The starting design is a nanobody modelled against a largely helical patch of the bleomycin resistance protein from Pseudomonadota.

Target sequence: MAIKRIVSNIQAFDLTLAQTFYADFLGMDLVMDHGWIKTYANYEMMHPQISIASQGGNSTVVPDFSIEVDNVDELYHQAVKLNLIITYALTQEEWGVKRFYVKDPFGKIINILQHIES

Starting nanobody: QVQLQESGGGLVQAGGSLRLSCAASEHDDSIFRLGWFRQAPGKEREFVAAIIRWRGRTYYADSVKGRFTISRDNAKRTQYLQMSSLKPEDTAVYYCAARRGLSDYAKPENYDYWGQGTQVTVSS

Every structure and every effect on binding described here is computed, not measured. Residues are numbered sequentially along each chain, without an antibody scheme.

In the binder's CDR2, Ile52 and Tyr59 meet target Asp24, and Trp54 rests on target Glu74, Leu75 and Gln78. Binder Arg55 and Arg57 hydrogen-bond to the target backbone from Phe25 to Met28, and Arg57 forms a salt bridge with target Asp29. Phe32 in CDR1 and Leu102 in CDR3 both lie against target Leu82, while binder Tyr105 covers target Gln19.

## Round 1

What happens when G101Y puts a tyrosine into CDR3?

It is predicted to be damaging. Binder Gly101 only grazes target Leu82, and with tyrosine there the nanobody has no reliable placement. The ring may lack room, or the loop may need glycine's flexibility.

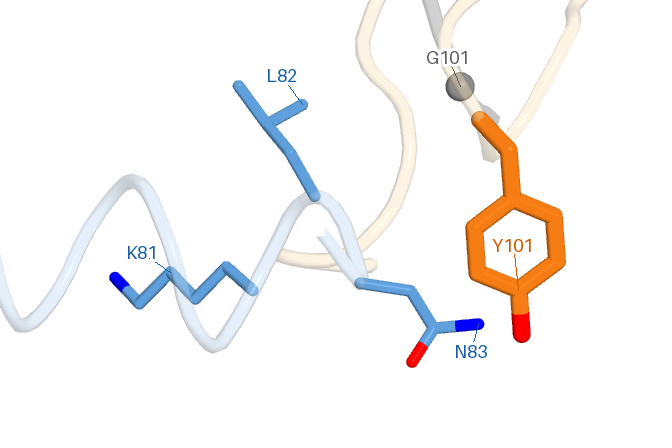
G101Y is shown near target Lys81, Leu82 and Asn83, with the old residue gray, the new side chain orange and target residues blue. In every panel, a dashed line is a polar contact in that particular model; the text counts only contacts that most of the models share.

## Round 2

How does A106W, also in CDR3, fare?

The substitution is predicted to be tolerated, with no real change. Binder Ala106 has no consistent contact, and tryptophan merely brushes target Thr16 and Gln19. The starting design remains the running best.

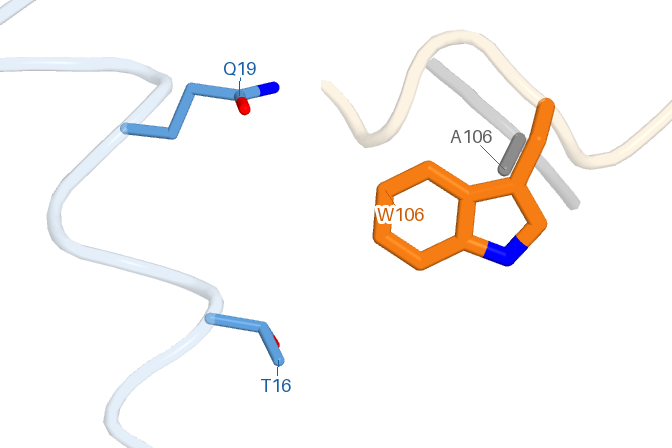
A106W is shown beside target Thr16 and Gln19.

## Round 3

What does Y59L do in CDR2?

It is predicted to be severely damaging. Binder Tyr59 lies against target Gln19 and Asp24 and hydrogen-bonds to the latter, whereas the variant's position is uncertain. Leucine has neither the flat ring nor the hydroxyl, which probably explains the loss.

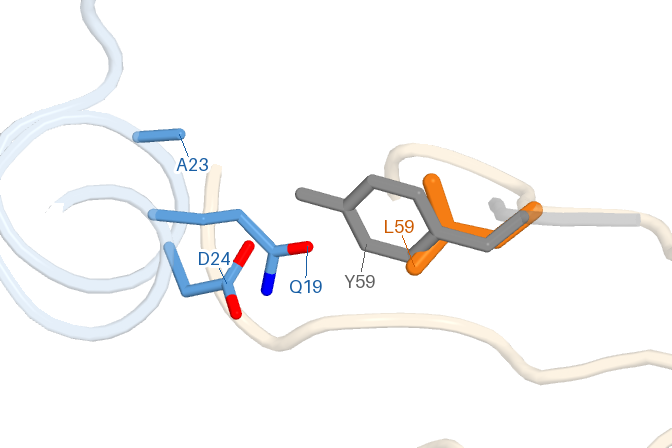
Y59L is overlaid on the earlier design's pose, near target Gln19, Ala23 and Asp24.

## Round 4

Does exchanging one positive side chain for another, K107R, matter?

The prediction is neutral, and the substitution is not kept. Neither lysine nor arginine at this CDR3 position makes lasting contact with the target.

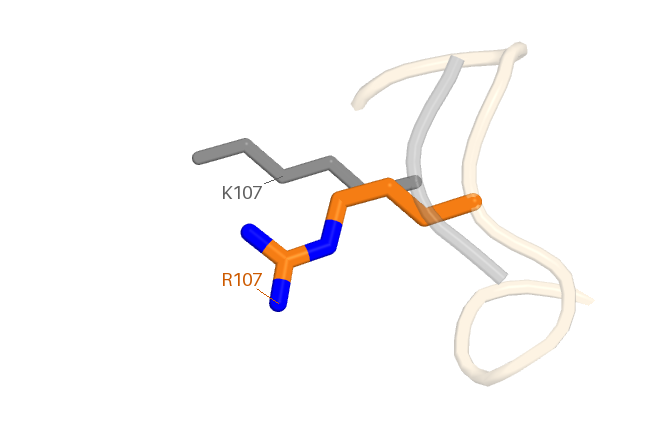
K107R is shown with no target residue close enough to draw.

## Round 5

What follows from combining R55S in CDR2 with S103G in CDR3?

Together they are predicted to be damaging. Binder Arg55 hydrogen-bonds to the backbone of target Phe25 and Leu26, and binder Ser103 skims target Thr20. The variant cannot be placed confidently. Serine may be too short to replace arginine, but either substitution could be responsible.

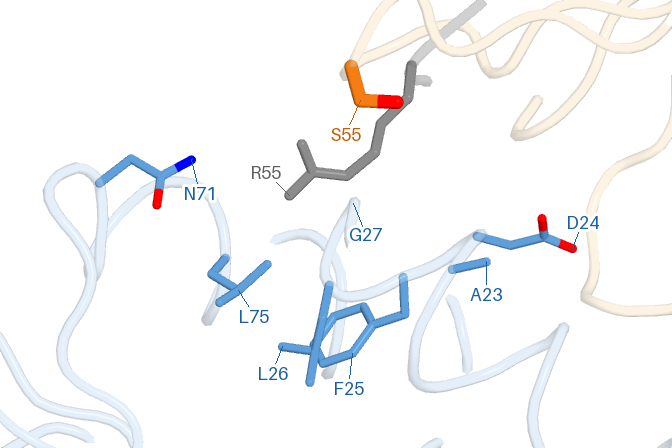
R55S is shown near target Phe25, Leu26 and Gly27.

## Round 6

How does the design respond to R53W in CDR2?

This substitution is predicted to be advantageous and enters the running best. Neither side chain steadily touches the target, but binder Arg55 gains a hydrogen bond to the backbone of target Asp24. The benefit may therefore be indirect, through the loop's shape.

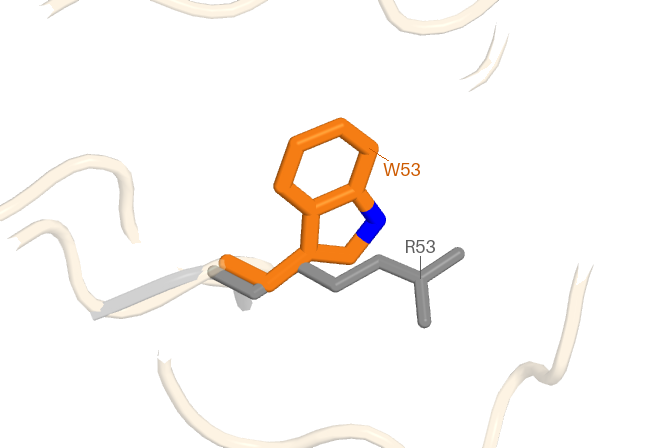
R53W is shown with no target residue within drawing range.

## Round 7

With binder Trp53 in place, what does Y59L do?

Again the prediction is severely damaging. Binder Tyr59 still contacts target Gln19 and Asp24, and leucine again leaves no dependable pose. The altered loop apparently cannot compensate for the missing ring and hydrogen bond.

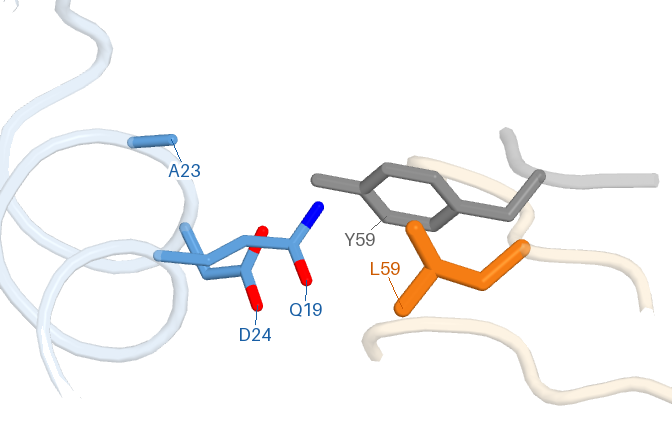
Y59L is shown beside target Gln19, Ala23 and Asp24.

## Round 8

What if R55S is paired with D104N in CDR3?

The pair is predicted to be damaging. Binder Ser55 loses arginine's hydrogen bonds to the backbone of target Asp24, Phe25 and Leu26, and binder Trp54 loses contact with target Phe25. Binder residue 104 stays peripheral, brushing target Thr16 and Thr20 instead of Gln19 and Thr20. The lost bonds are a plausible cause, though neither substitution is isolated.

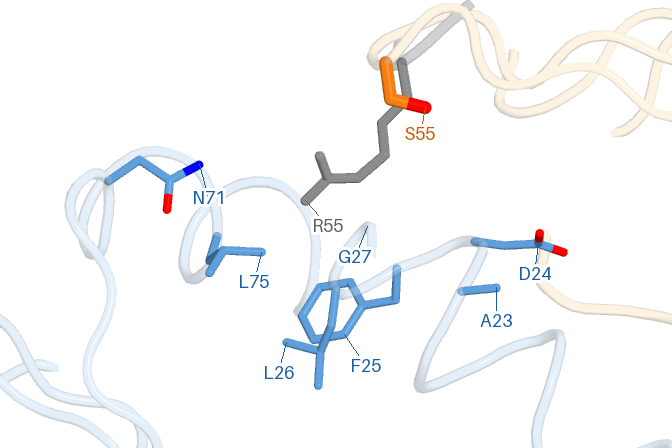
R55S is shown alongside target Asp24, Phe25, Leu26 and Gly27.

## Round 9

How do D29Q in CDR1 and L102F in CDR3 fare together?

They are predicted to be highly damaging. Binder Asp29 lightly touches target Lys81, while binder Leu102 nestles among target Thr20, Phe21, Leu82 and Leu84. No convincing pose emerges for the variant. Phenylalanine may overfill this mostly hydrophobic pocket, but losing the negative charge could also matter.

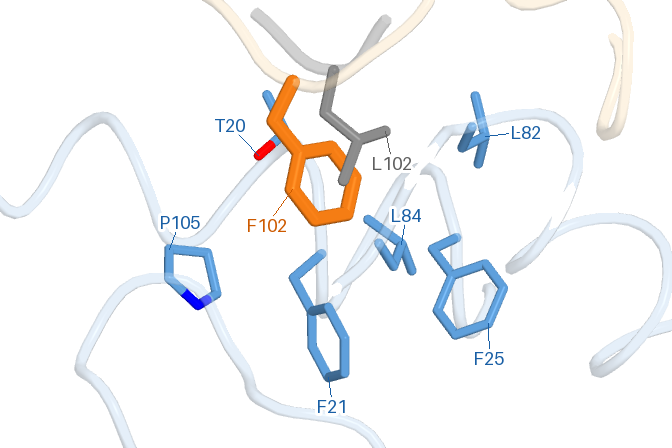
L102F is shown among target Thr20, Phe21, Phe25, Leu82 and Leu84.

## Round 10

What is the effect of R55Y alone?

It is predicted to be severely damaging. Binder Arg55 bonds to the backbone of target Asp24, Phe25 and Leu26, and the tyrosine variant has no trustworthy placement. A rigid ring with one hydroxyl probably cannot imitate arginine's flexible reach and multiple hydrogen-bond donors.

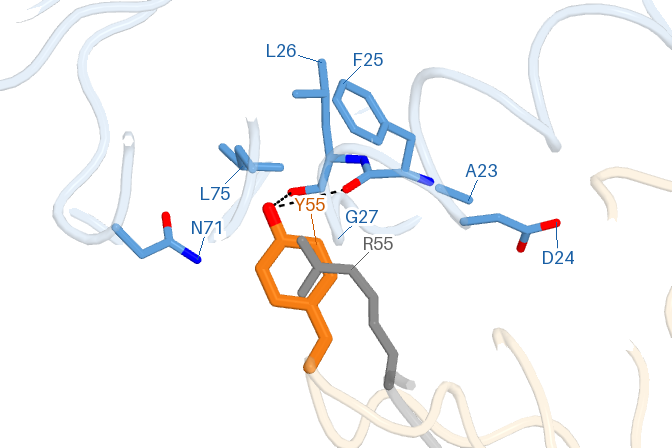
R55Y is shown near target Asp24, Phe25, Leu26 and Gly27.

## Round 11

What does adding a hydroxyl through F32Y do in CDR1?

The change is predicted to be damaging. Binder Tyr32 keeps phenylalanine's contacts with target Asp24 and Leu82 and adds a hydrogen bond to the Asp24 backbone. However, binder Leu102 loses contact with target Phe21, suggesting that the new bond comes at the expense of hydrophobic packing.

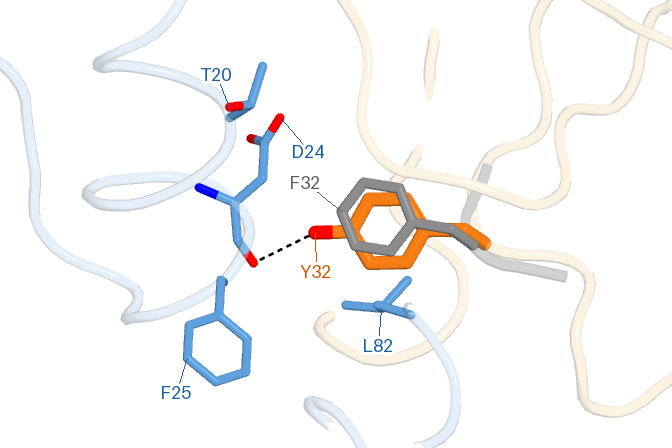
F32Y is shown with target Thr20, Asp24, Phe25 and Leu82.

## Round 12

What happens when S30R in CDR1 accompanies A106W?

The combination is predicted to be advantageous, and both join Trp53 in the running best. Binder Arg30 gives up serine's faint contact with target Lys81, while binder Trp106, unlike alanine, grazes target Thr16 and Gln19. Binder Arg55 loses its bond to target Asp24. These contacts do not explain the gain, and because A106W alone was neutral in a different background, the credit remains unassigned.

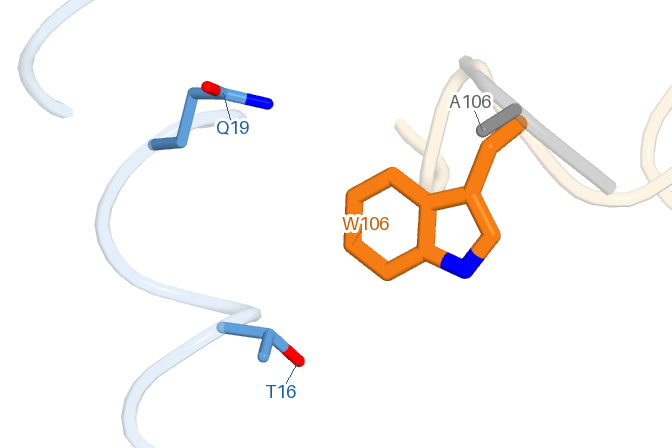
A106W is shown next to target Thr16 and Gln19.

## Round 13

How does D29W in the binder's CDR1 turn out?

It is predicted to be strongly damaging. In the running best, binder Asp29 now forms a salt bridge with target Lys81. Tryptophan leaves the pose unresolved, plausibly because it removes the complementary charge and adds bulk.

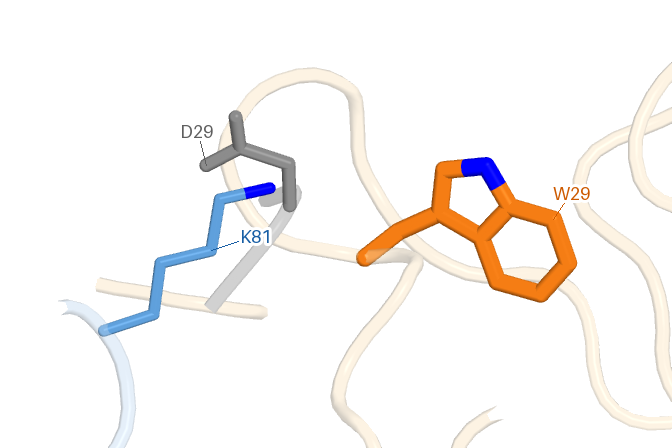
D29W is overlaid on the earlier design's pose, beside target Lys81.

## Round 14

What comes of introducing an acid with Y59E?

The predicted effect is severely damaging. Binder Tyr59 rests on target Gln19 and bonds to target Asp24, but the glutamate variant finds no clear placement. Like leucine, glutamate lacks the ring and hydroxyl, and it may also repel that aspartate.

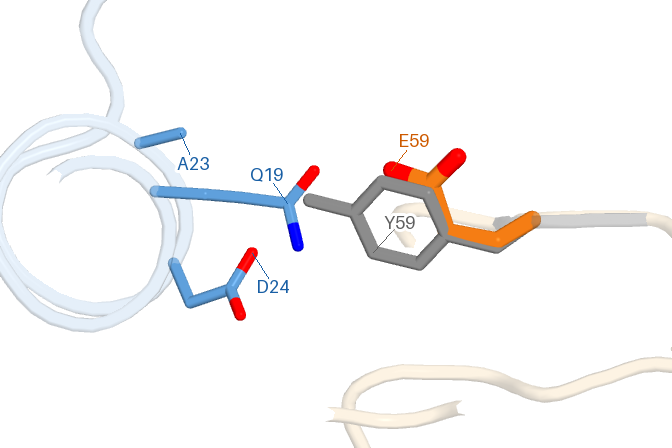
Y59E is laid onto the earlier design's pose, near target Gln19, Ala23 and Asp24.

## Round 15

What does reversing a charge with R55E do?

This too is predicted to be highly damaging. Binder Arg55 bonds to the backbone of target Phe25 and Leu26, and without it the pose is uncertain. Glutamate cannot donate hydrogen bonds to backbone carbonyls, which is arginine's likely role.

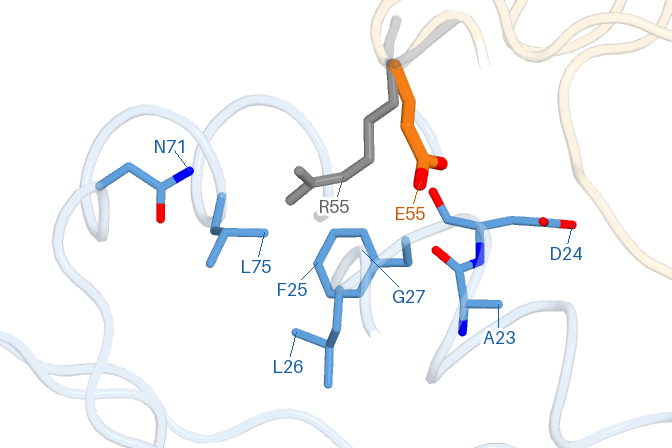
R55E is laid onto the earlier design's pose, near target Phe25, Leu26 and Gly27.

## Round 16

How does CDR3 take Y105N?

The substitution is predicted to be severely damaging. Binder Tyr105 lies against target Gln19, and the variant cannot be reliably positioned. Asparagine probably offers too little surface to replace the ring.

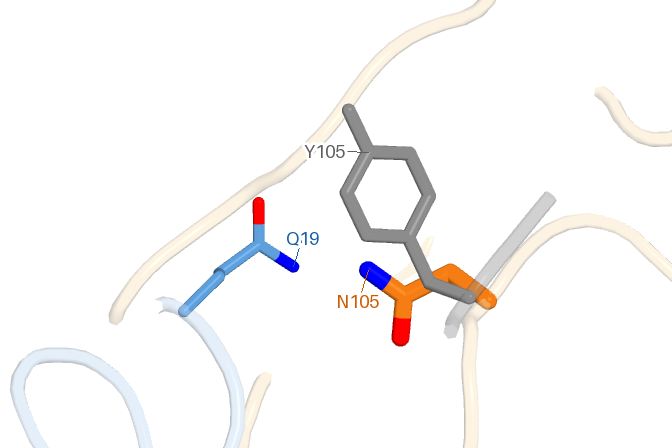
Y105N is shown beside target Gln19.

## Round 17

What does D104N do by itself?

It is predicted to be advantageous and is carried forward. Binder Asp104 only skims target Thr16 and Thr20, whereas Asn104 hydrogen-bonds to Thr16. A neutral amide, able to donate as well as accept, may suit this spot better. The result also points to R55S as the liability in round 8, although the background differs.

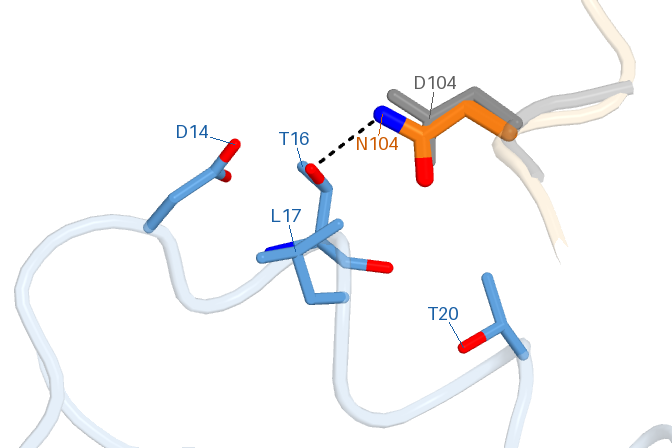
D104N is shown near target Asp14, Thr16, Leu17 and Thr20.

## The overall best

The best design carries S30R, R53W, D104N and A106W. It is predicted to be far better than the start, with moderate confidence in its modelled interface.

Final nanobody: QVQLQESGGGLVQAGGSLRLSCAASEHDDRIFRLGWFRQAPGKEREFVAAIIWWRGRTYYADSVKGRFTISRDNAKRTQYLQMSSLKPEDTAVYYCAARRGLSNYWKPENYDYWGQGTQVTVSS

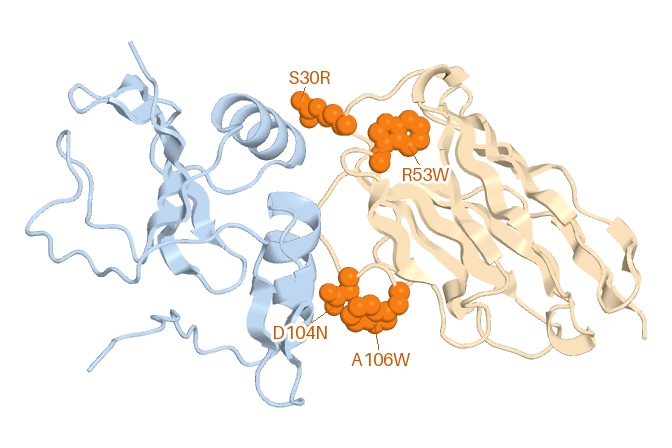
The final complex is shown with the target pale blue, the binder pale orange and side chains that differ from the start as orange spheres.

Against this target, the predictions favor a binder with a long hydrogen-bond donor, Arg55, facing the target backbone at Phe25 and Leu26. They favor a hydroxyl-bearing ring, Tyr59, against target Asp24, and another ring, Tyr105, over target Gln19. They also prefer an acid at binder position 29 for target Lys81, and a neutral amide at 104 for target Thr16.

Binder Phe32 and Leu102 supply hydrophobic packing around target Leu82, though Leu102 is never varied alone. Binder Ile52, Trp54 and Arg57 also carry the interface but go untested. Trp53 and the pairing of Arg30 with Trp106 are favored in the binder for less evident reasons.

The predictions argue against replacing the binder's Arg55, stripping the rings from Tyr59 or Tyr105, putting bulky aromatics at 29 or 101, or adding a hydroxyl to Phe32.